A methionine on one of the target's helices, a turn away from a tyrosine, offers its flexible, nonpolar side chain to the binder. The target is a MarR family transcriptional regulator from a Candidatus Woesearchaeota archaeon, and the binder is a 92-residue minibinder.

Target sequence: MNTSFVLKIIKLYSTDISLAFTILEISKKSRLSYNAAHRTVQALVKQGILSIKKIGPVSQVSLVKNPTSYSYLMLANADNARDNDSLVKKIEGIWERKEDKH

Starting binder: SLNIDIQGLTPEEQERLAQLVERVSKDYADAMRFAFKEMRRARKLAKTASGKLRRLLEKLASAAANLIKNLIEAAIRKAKRMIASGKTPSSN

Co-folded model of the target and the binder:
Amino acid sequence: MNTSFVLKIIKLYSTDISLAFTILEISKKSRLSYNAAHRTVQALVKQGILSIKKIGPVSQVSLVKNPTSYSYLMLANADNARDNDSLVKKIEGIWERKEDKH
Amino acid sequence: SLNIDIQGLTPEEQERLAQLVERVSKDYADAMRFAFKEMRRARKLAKTASGKLRRLLEKLASAAANLIKNLIEAAIRKAKRMIASGKTPSSN
């Protein structure tokens, strides 16, 4: 999964975590091709970070409200794109060692 | 508001802010409490870290602070919309 695409999509929710977007809107706002946005959204849904809900003929993509999603939001707001993959791994390691055991 | 020193807030001030935001949205308040907790943890770990790890932890604390600012701004926008909606009778 492309980390840059993930962070671009997640950043769309950083101004308001209650927002919902269609995949086309995600494609336009994140400046990703439709196919890249679609594949990335599907991967994030499989991981439980995003959810898709059909409202009539339209599929709406929302942020799942949980610690993993909030962690991705924090990473999307980081200044240095090169360090984002390293930061993700560090955060995951810290959480696994400390708080996720109880 | 936008110029609030998020990292300078005491834990008591952090919780007071979350409680105010909660009156507008529980989701925003929940995310805010998580971000405050992560900010405090990152700052604590950074005190004993050095080099690249310390810089990454400081970036994490800054990212948490930025998320908190965004949540405050979102809460303010939502509060304004709630007030406007309550003051404008529907003529449908």
């Amino acid at each position: 999964m492309n980390t840059s695409f993930v962070l671009k999509i997640i950043k769309l929710y950083s101004t308001d975590i209650s927002l919902a977007f269609t995949i086309l809107e995600i494609s336009k706002k994140s400046r990703l091709s439709y196919n890249a946005a679609h594949r990335t959204v599907q991967a994030l849904v499989k991981q439980g970070i995003l959810s898709i809900k059909k409202i009539g003929p339209v599929s709406q993509v929302s942020l799942v409200k949980n610690p993993t999603s909030y962690s991705y939001l924090m990473l999307a707001n980081a200044d240095n794109a090169r360090d984002n993959d390293s930061l993700v791994k560090k955060i995951e390691g810290i959480w696994e060692r400390k708080e996720d055991k109880h | 508001s936008l110029n609030i020193d998020i990292q300078g807030l005491t834990p008591e001030e952090q919780e007071r802010l979350a409680q105010l935001v909660e009156r507008v949205s529980k989701d925003y308040a929940d995310a805010m409490r998580f971000a405050f907790k992560e900010m405090r943890r990152a700052r604590k770990l950074a005190k004993t870290a050095s080099g690249k790890l310390r810089r990454l932890l400081e970036k994490l604390a800054s990212a948490a602070a930025n998320l908190i600012k965004n949540l405050i701004e979102a809460a303010i926008r939502k509060a304004k919309r709630m007030i406007a909606s309550g003051k404008t009778p529907s003529s449908n």

That methionine is target M74, and the binder's second and third helices lie against it. Every structure here is a model, and every effect on binding is computed from such models rather than measured. Substitutions are always in the binder, and each variant is compared with the parent, the best design up to that point.

Problem: What happens when R41H in helix 2 is combined with L71K in helix 3?

Solution: Computed binding falls sharply. In the parent, R41 sits near the like charge of target K98, and L71 rests against target I17. The variant cannot be placed reliably. A lysine may suit the greasy I17 poorly, but the two effects cannot be separated.

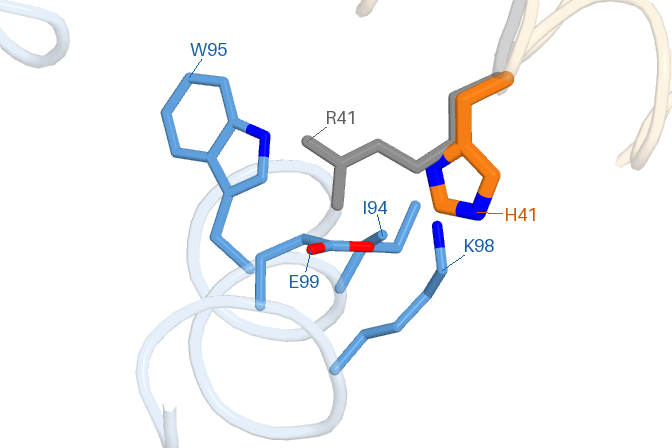
R41H overlaid on the parent's pose near target W95 and K98, with the old side chain gray, the new one orange and target residues blue. Only one of the repeated predictions is pictured each time, with dashes for its possible hydrogen bonds; the text goes by what most predictions agree on, which may be fewer bonds.

Problem: How does F34L, in helix 2, affect the design?

Solution: It is predicted to be deleterious. F34 lies against target P67, Y70, M74 and W95, and with leucine the binding mode becomes uncertain. Leucine is also hydrophobic, so the patch probably favors the broad, flat ring.

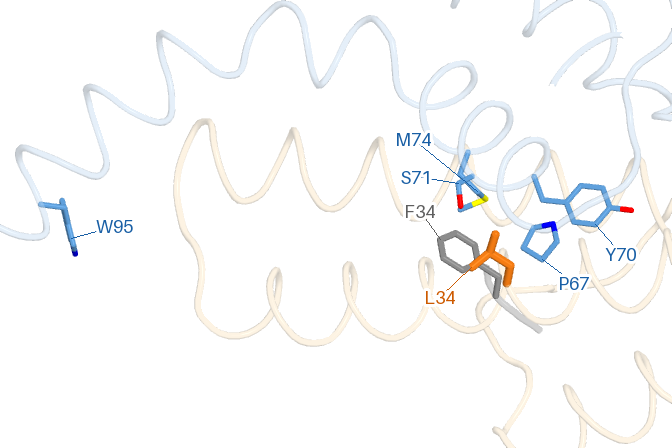
F34L with target P67, Y70, M74 and W95.

Problem: What does exchanging aromatics with Y28W, in helix 2, do?

Solution: Predicted affinity is lower. Y28 donates a hydrogen bond to target D16 and leans on target I17 in the same loop. Tryptophan yields no dependable model, perhaps because it is bulkier and holds its donor in a different place.

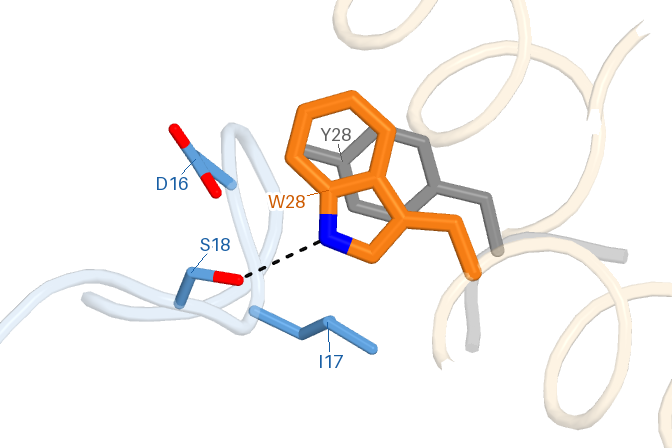
Y28W beside target D16, I17 and S18.

Problem: What follows from N66F in helix 3?

Solution: Computed binding goes up substantially, and this variant becomes the parent. N66 only grazes target N77, whereas F66 lies against it, although binder L67 loses touch with target L73. The ring probably helps by covering surface that the shorter asparagine leaves open.

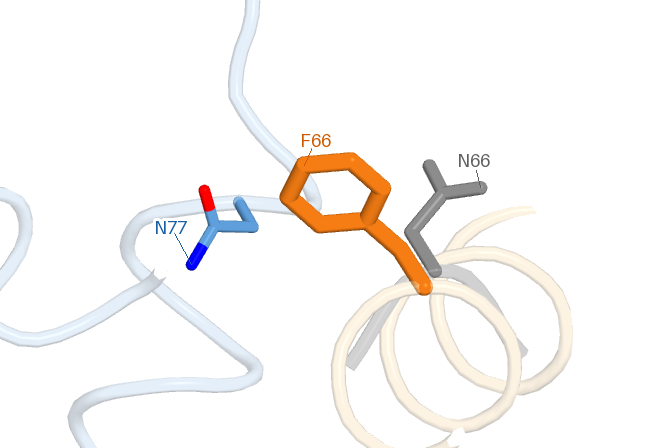
N66F next to target N77.

Problem: How does the design respond to A31M in helix 2 with N70L in helix 3?

Solution: The pair is predicted to be strongly deleterious. Binder A31 nestles against target Y70, while binder N70 touches target S14 and T15 and hydrogen-bonds to the S14 backbone. No trustworthy arrangement emerges for the variant. Methionine may crowd the tyrosine, and leucine cannot make the hydrogen bond, so either could be responsible.

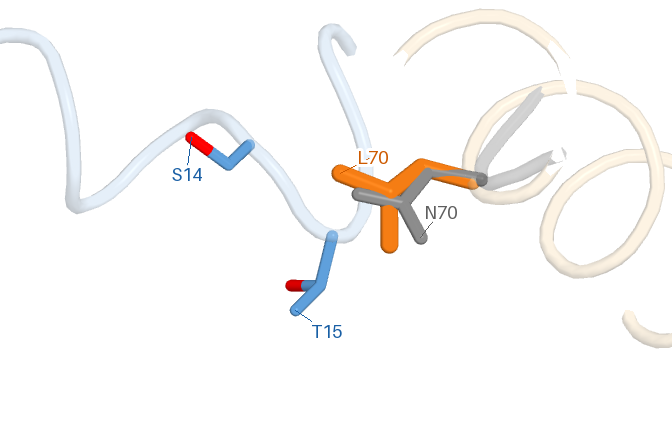
N70L overlaid on the parent's pose, with target S14 and T15.

Problem: What is the effect of A31L together with F34Q?

Solution: Predicted affinity is much lower. L31 reaches target I17 as well as Y70. Q34 keeps the phenylalanine's contacts with target P67 and Y70, and adds hydrogen bonds to target S71 and the P67 backbone. Binder A35 and L67 now meet target M74, but binder A63 and A64 leave it, and binder L71 leaves target I17. The new bonds apparently do not repay the lost ring and rearranged packing.

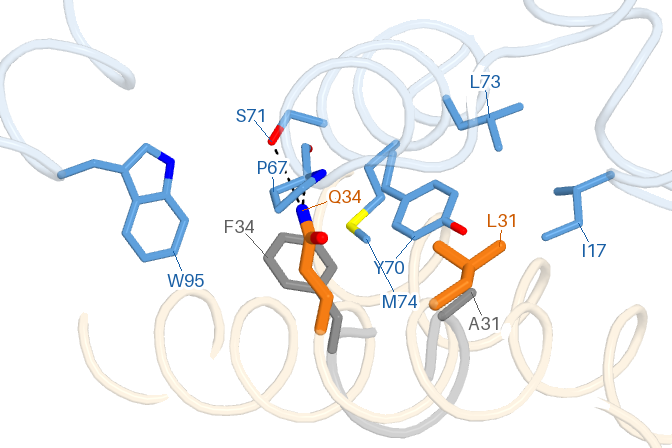
F34Q and A31L among target I17, P67, Y70, S71 and M74.

Problem: What about E38I in helix 2 paired with K52L in helix 3?

Solution: The pair is predicted to be neutral, so the parent stays. E38 touches target M74, and I38 extends this to target I91 and W95. Position 52 makes no lasting contact either way. Binder F34 and L67 pick up target W95 and M74 respectively, while binder A63 loses target A78. The contacts do not explain why the added nonpolar packing brings no gain.

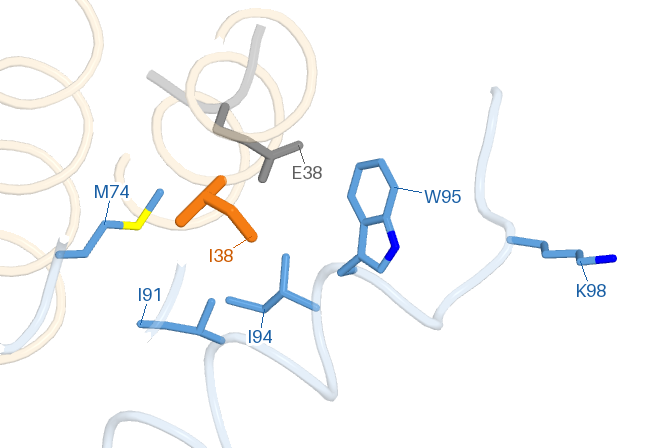
E38I facing target M74, I91 and W95.

Problem: How do Y28D and R41L act together?

Solution: Computed binding drops steeply. Y28 is the partner of target D16 and I17, while R41 only skims target I94 and W95 in this parent. The variant's placement is unresolved. An aspartate facing D16 would plausibly be repelled, though this pair does not isolate that effect.

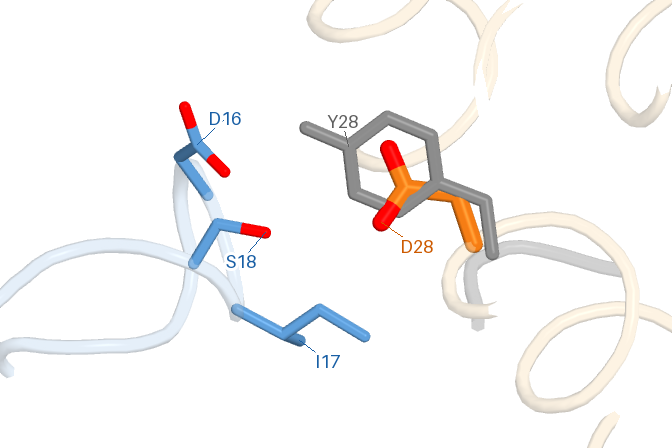
Y28D near target D16, I17 and S18.

Problem: What if that position carries a positive charge, with Y28K?

Solution: Predicted affinity is far lower. K28 forms a salt bridge with target D16 and a hydrogen bond to target S18, but gives up the tyrosine's contact with target I17. Binder R41, K52 and A63 also gain contacts with target K98, L87 and N77 respectively. Taken with the tryptophan and aspartate variants, this suggests that the loop wants tyrosine's particular combination of ring and hydroxyl.

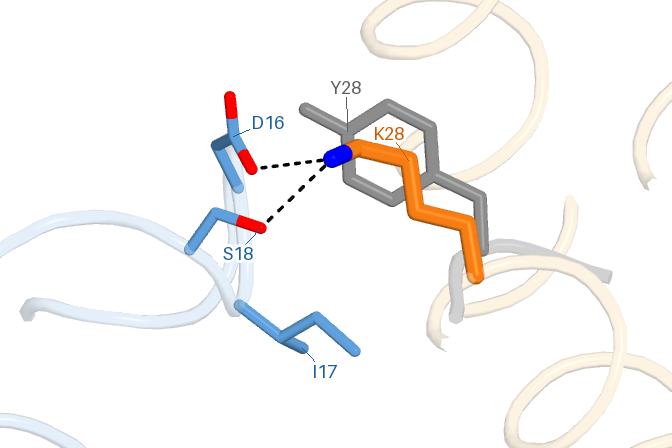
Y28K with target D16, I17 and S18.

Problem: What does R41L do by itself?

Solution: Computed binding goes down. The arginine's light touch on target I94 and W95 disappears, and leucine finds no lasting partner. The binder shifts, bringing its A63 against target N77 and its L67 against target L73. The loss may reflect that shift, since the local contacts explain little.

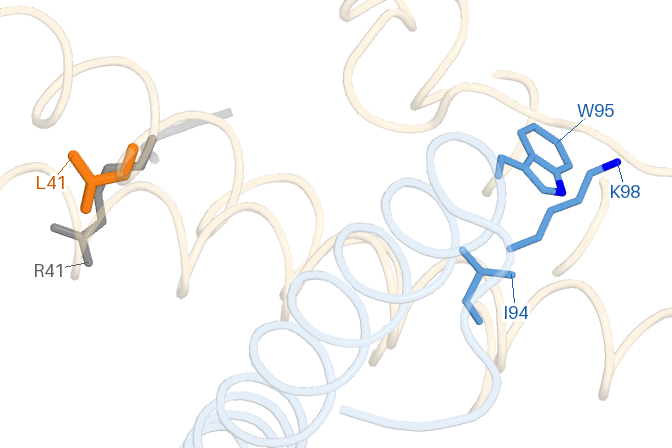
R41L near target I94, W95 and K98.

Problem: What comes of F34M with L57K, in helix 3?

Solution: Together they are predicted to be highly deleterious. In the parent, F34 covers target P67 and Y70, and L57 just brushes target I94. The variant has no convincing bound arrangement. This fits the other losses on removing the ring at 34, but the new lysine may also contribute.

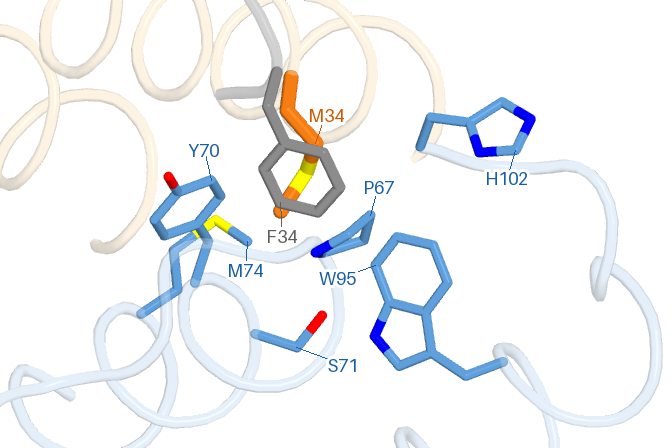
F34M with target P67, Y70, M74 and W95.

Problem: Does shortening a helix 3 side chain with L56A matter?

Solution: Predicted affinity is lower. Leucine and alanine both make only marginal contact with target L87, so the contacts do not account for the result. The leucine might support the binder's own fold.

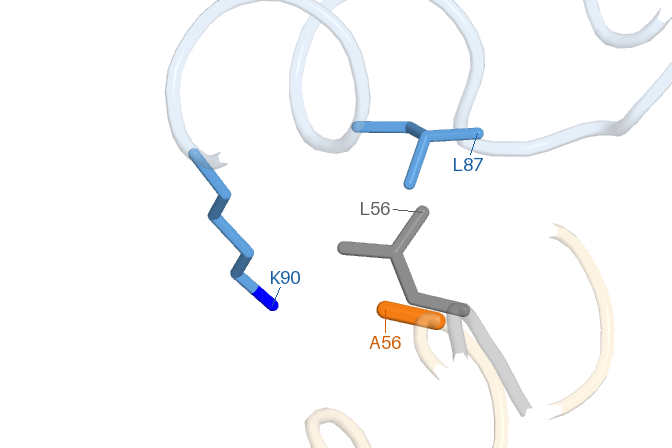
L56A near target L87 and K90.

Problem: How does the design fare with A31D?

Solution: Computed binding goes down heavily. A31 fits against target Y70, and the aspartate variant cannot be positioned with confidence. Burying a charge there is probably costly. Methionine and leucine also appear in losing variants, each with a second substitution, which suggests that this spot prefers a small residue.

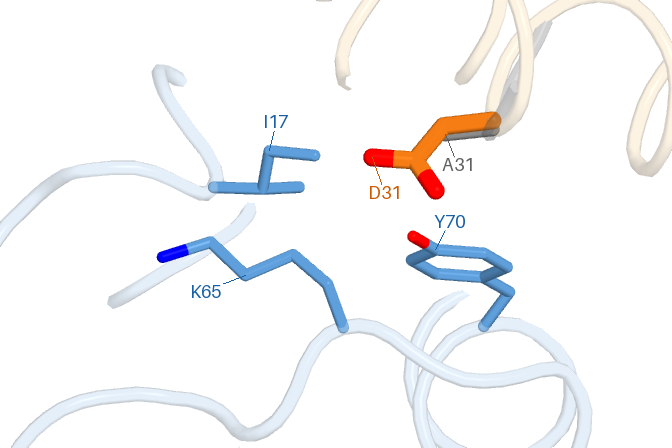
A31D overlaid on the parent's pose, with target I17, K65 and Y70.

Problem: What results from L53E in helix 3 and T88G in a loop?

Solution: The pair is predicted to be beneficial, and both substitutions pass into the new parent. L53 has no regular partner, whereas E53 just reaches target K90. Position 88 makes no lasting contact before or after, and binder A63 gains target N77. Weak attraction between glutamate and lysine may help, but neither substitution is tested alone.

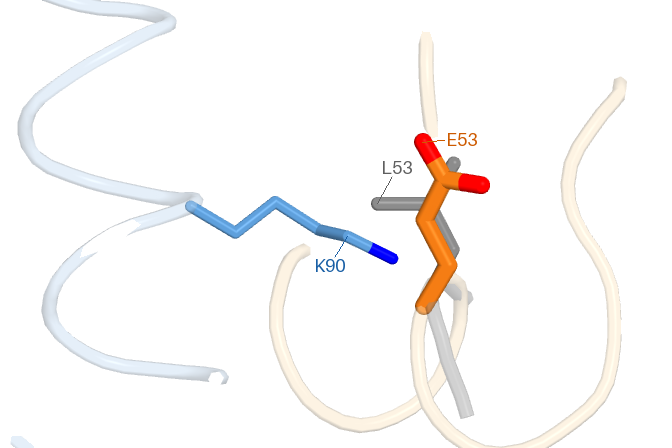
L53E near target K90.

Problem: What changes with A35F in helix 2 and I83A in helix 3?

Solution: Predicted affinity is much higher, and the variant takes over as parent. A35 makes no consistent contact, but F35 settles against target Y70, L73 and M74. Binder L67 gains target S14 and M74, while binder A63 loses target A78. Position 83 has no steady partner in either form. Filling the hydrophobic patch with a ring is the likely cause, although a contribution from I83A cannot be excluded.

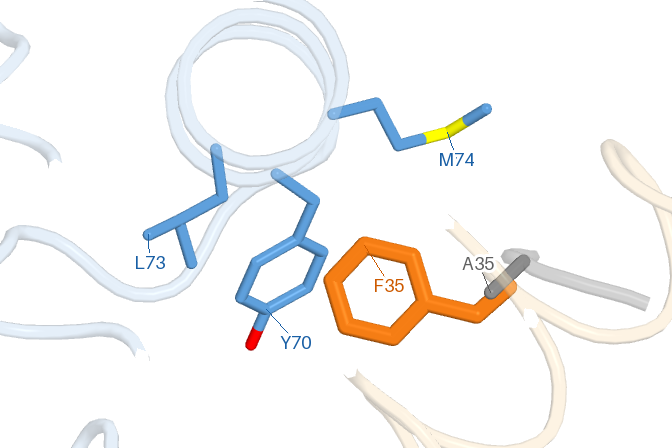
A35F with target Y70, L73 and M74.

Problem: What does R41L do in this parent?

Solution: Here it is predicted to be neutral, and it is not carried forward. R41 lies near the positive target K98, while L41 has no persistent contact. Removing a repulsion thus brings no evident gain. The same substitution lowers computed binding in an earlier parent, so its effect seems to depend on the surrounding design.

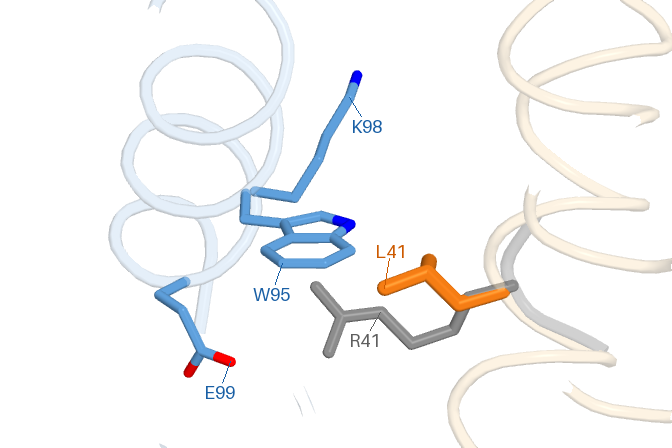
R41L near target W95, K98 and E99.

The best design overall carries A35F, L53E, N66F, I83A and T88G. Its predicted binding is far better than that of the starting binder, and its interface is modelled with confidence.

Final binder: SLNIDIQGLTPEEQERLAQLVERVSKDYADAMRFFFKEMRRARKLAKTASGKERRLLEKLASAAAFLIKNLIEAAIRKAKRMAASGKGPSSN

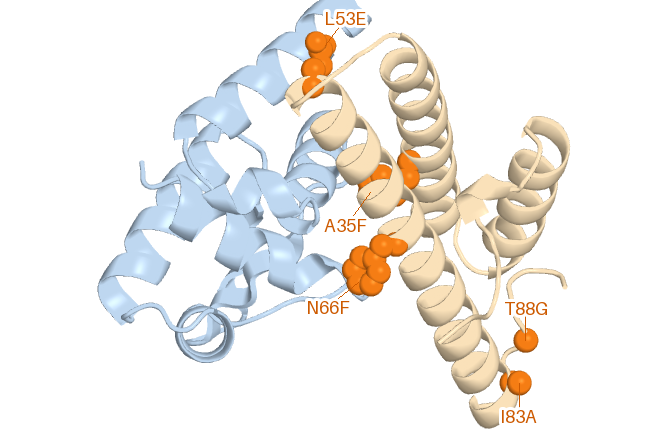
The whole final complex, with the target pale blue, the binder pale orange and side chains that differ from the start as orange spheres.

The predictions favor a nonpolar center over target P67, Y70, L73 and M74. The binder supplies phenylalanines at 34 and 35 and a small alanine at 31, with L60, A63, A64 and L67 gathered around target M74. Alongside, they favor a phenylalanine at binder 66 against target N77, and keeping binder L56, which ends up against target I91.

At target residues 14 to 18, the favored design mixes packing with hydrogen bonds. Binder Y28 engages target D16 and I17, binder L71 also covers I17, and binder N70 and R77 bond to the target backbone, though these last three are never changed alone. A glutamate at binder 53, near target K90, may help.

The predictions argue against replacing the rings at binder 28 and 34, and against charge or, less certainly, bulk at 31. They show no reward for making positions 38 or 41 hydrophobic, or for trading aromatic packing for a salt bridge or extra hydrogen bonds.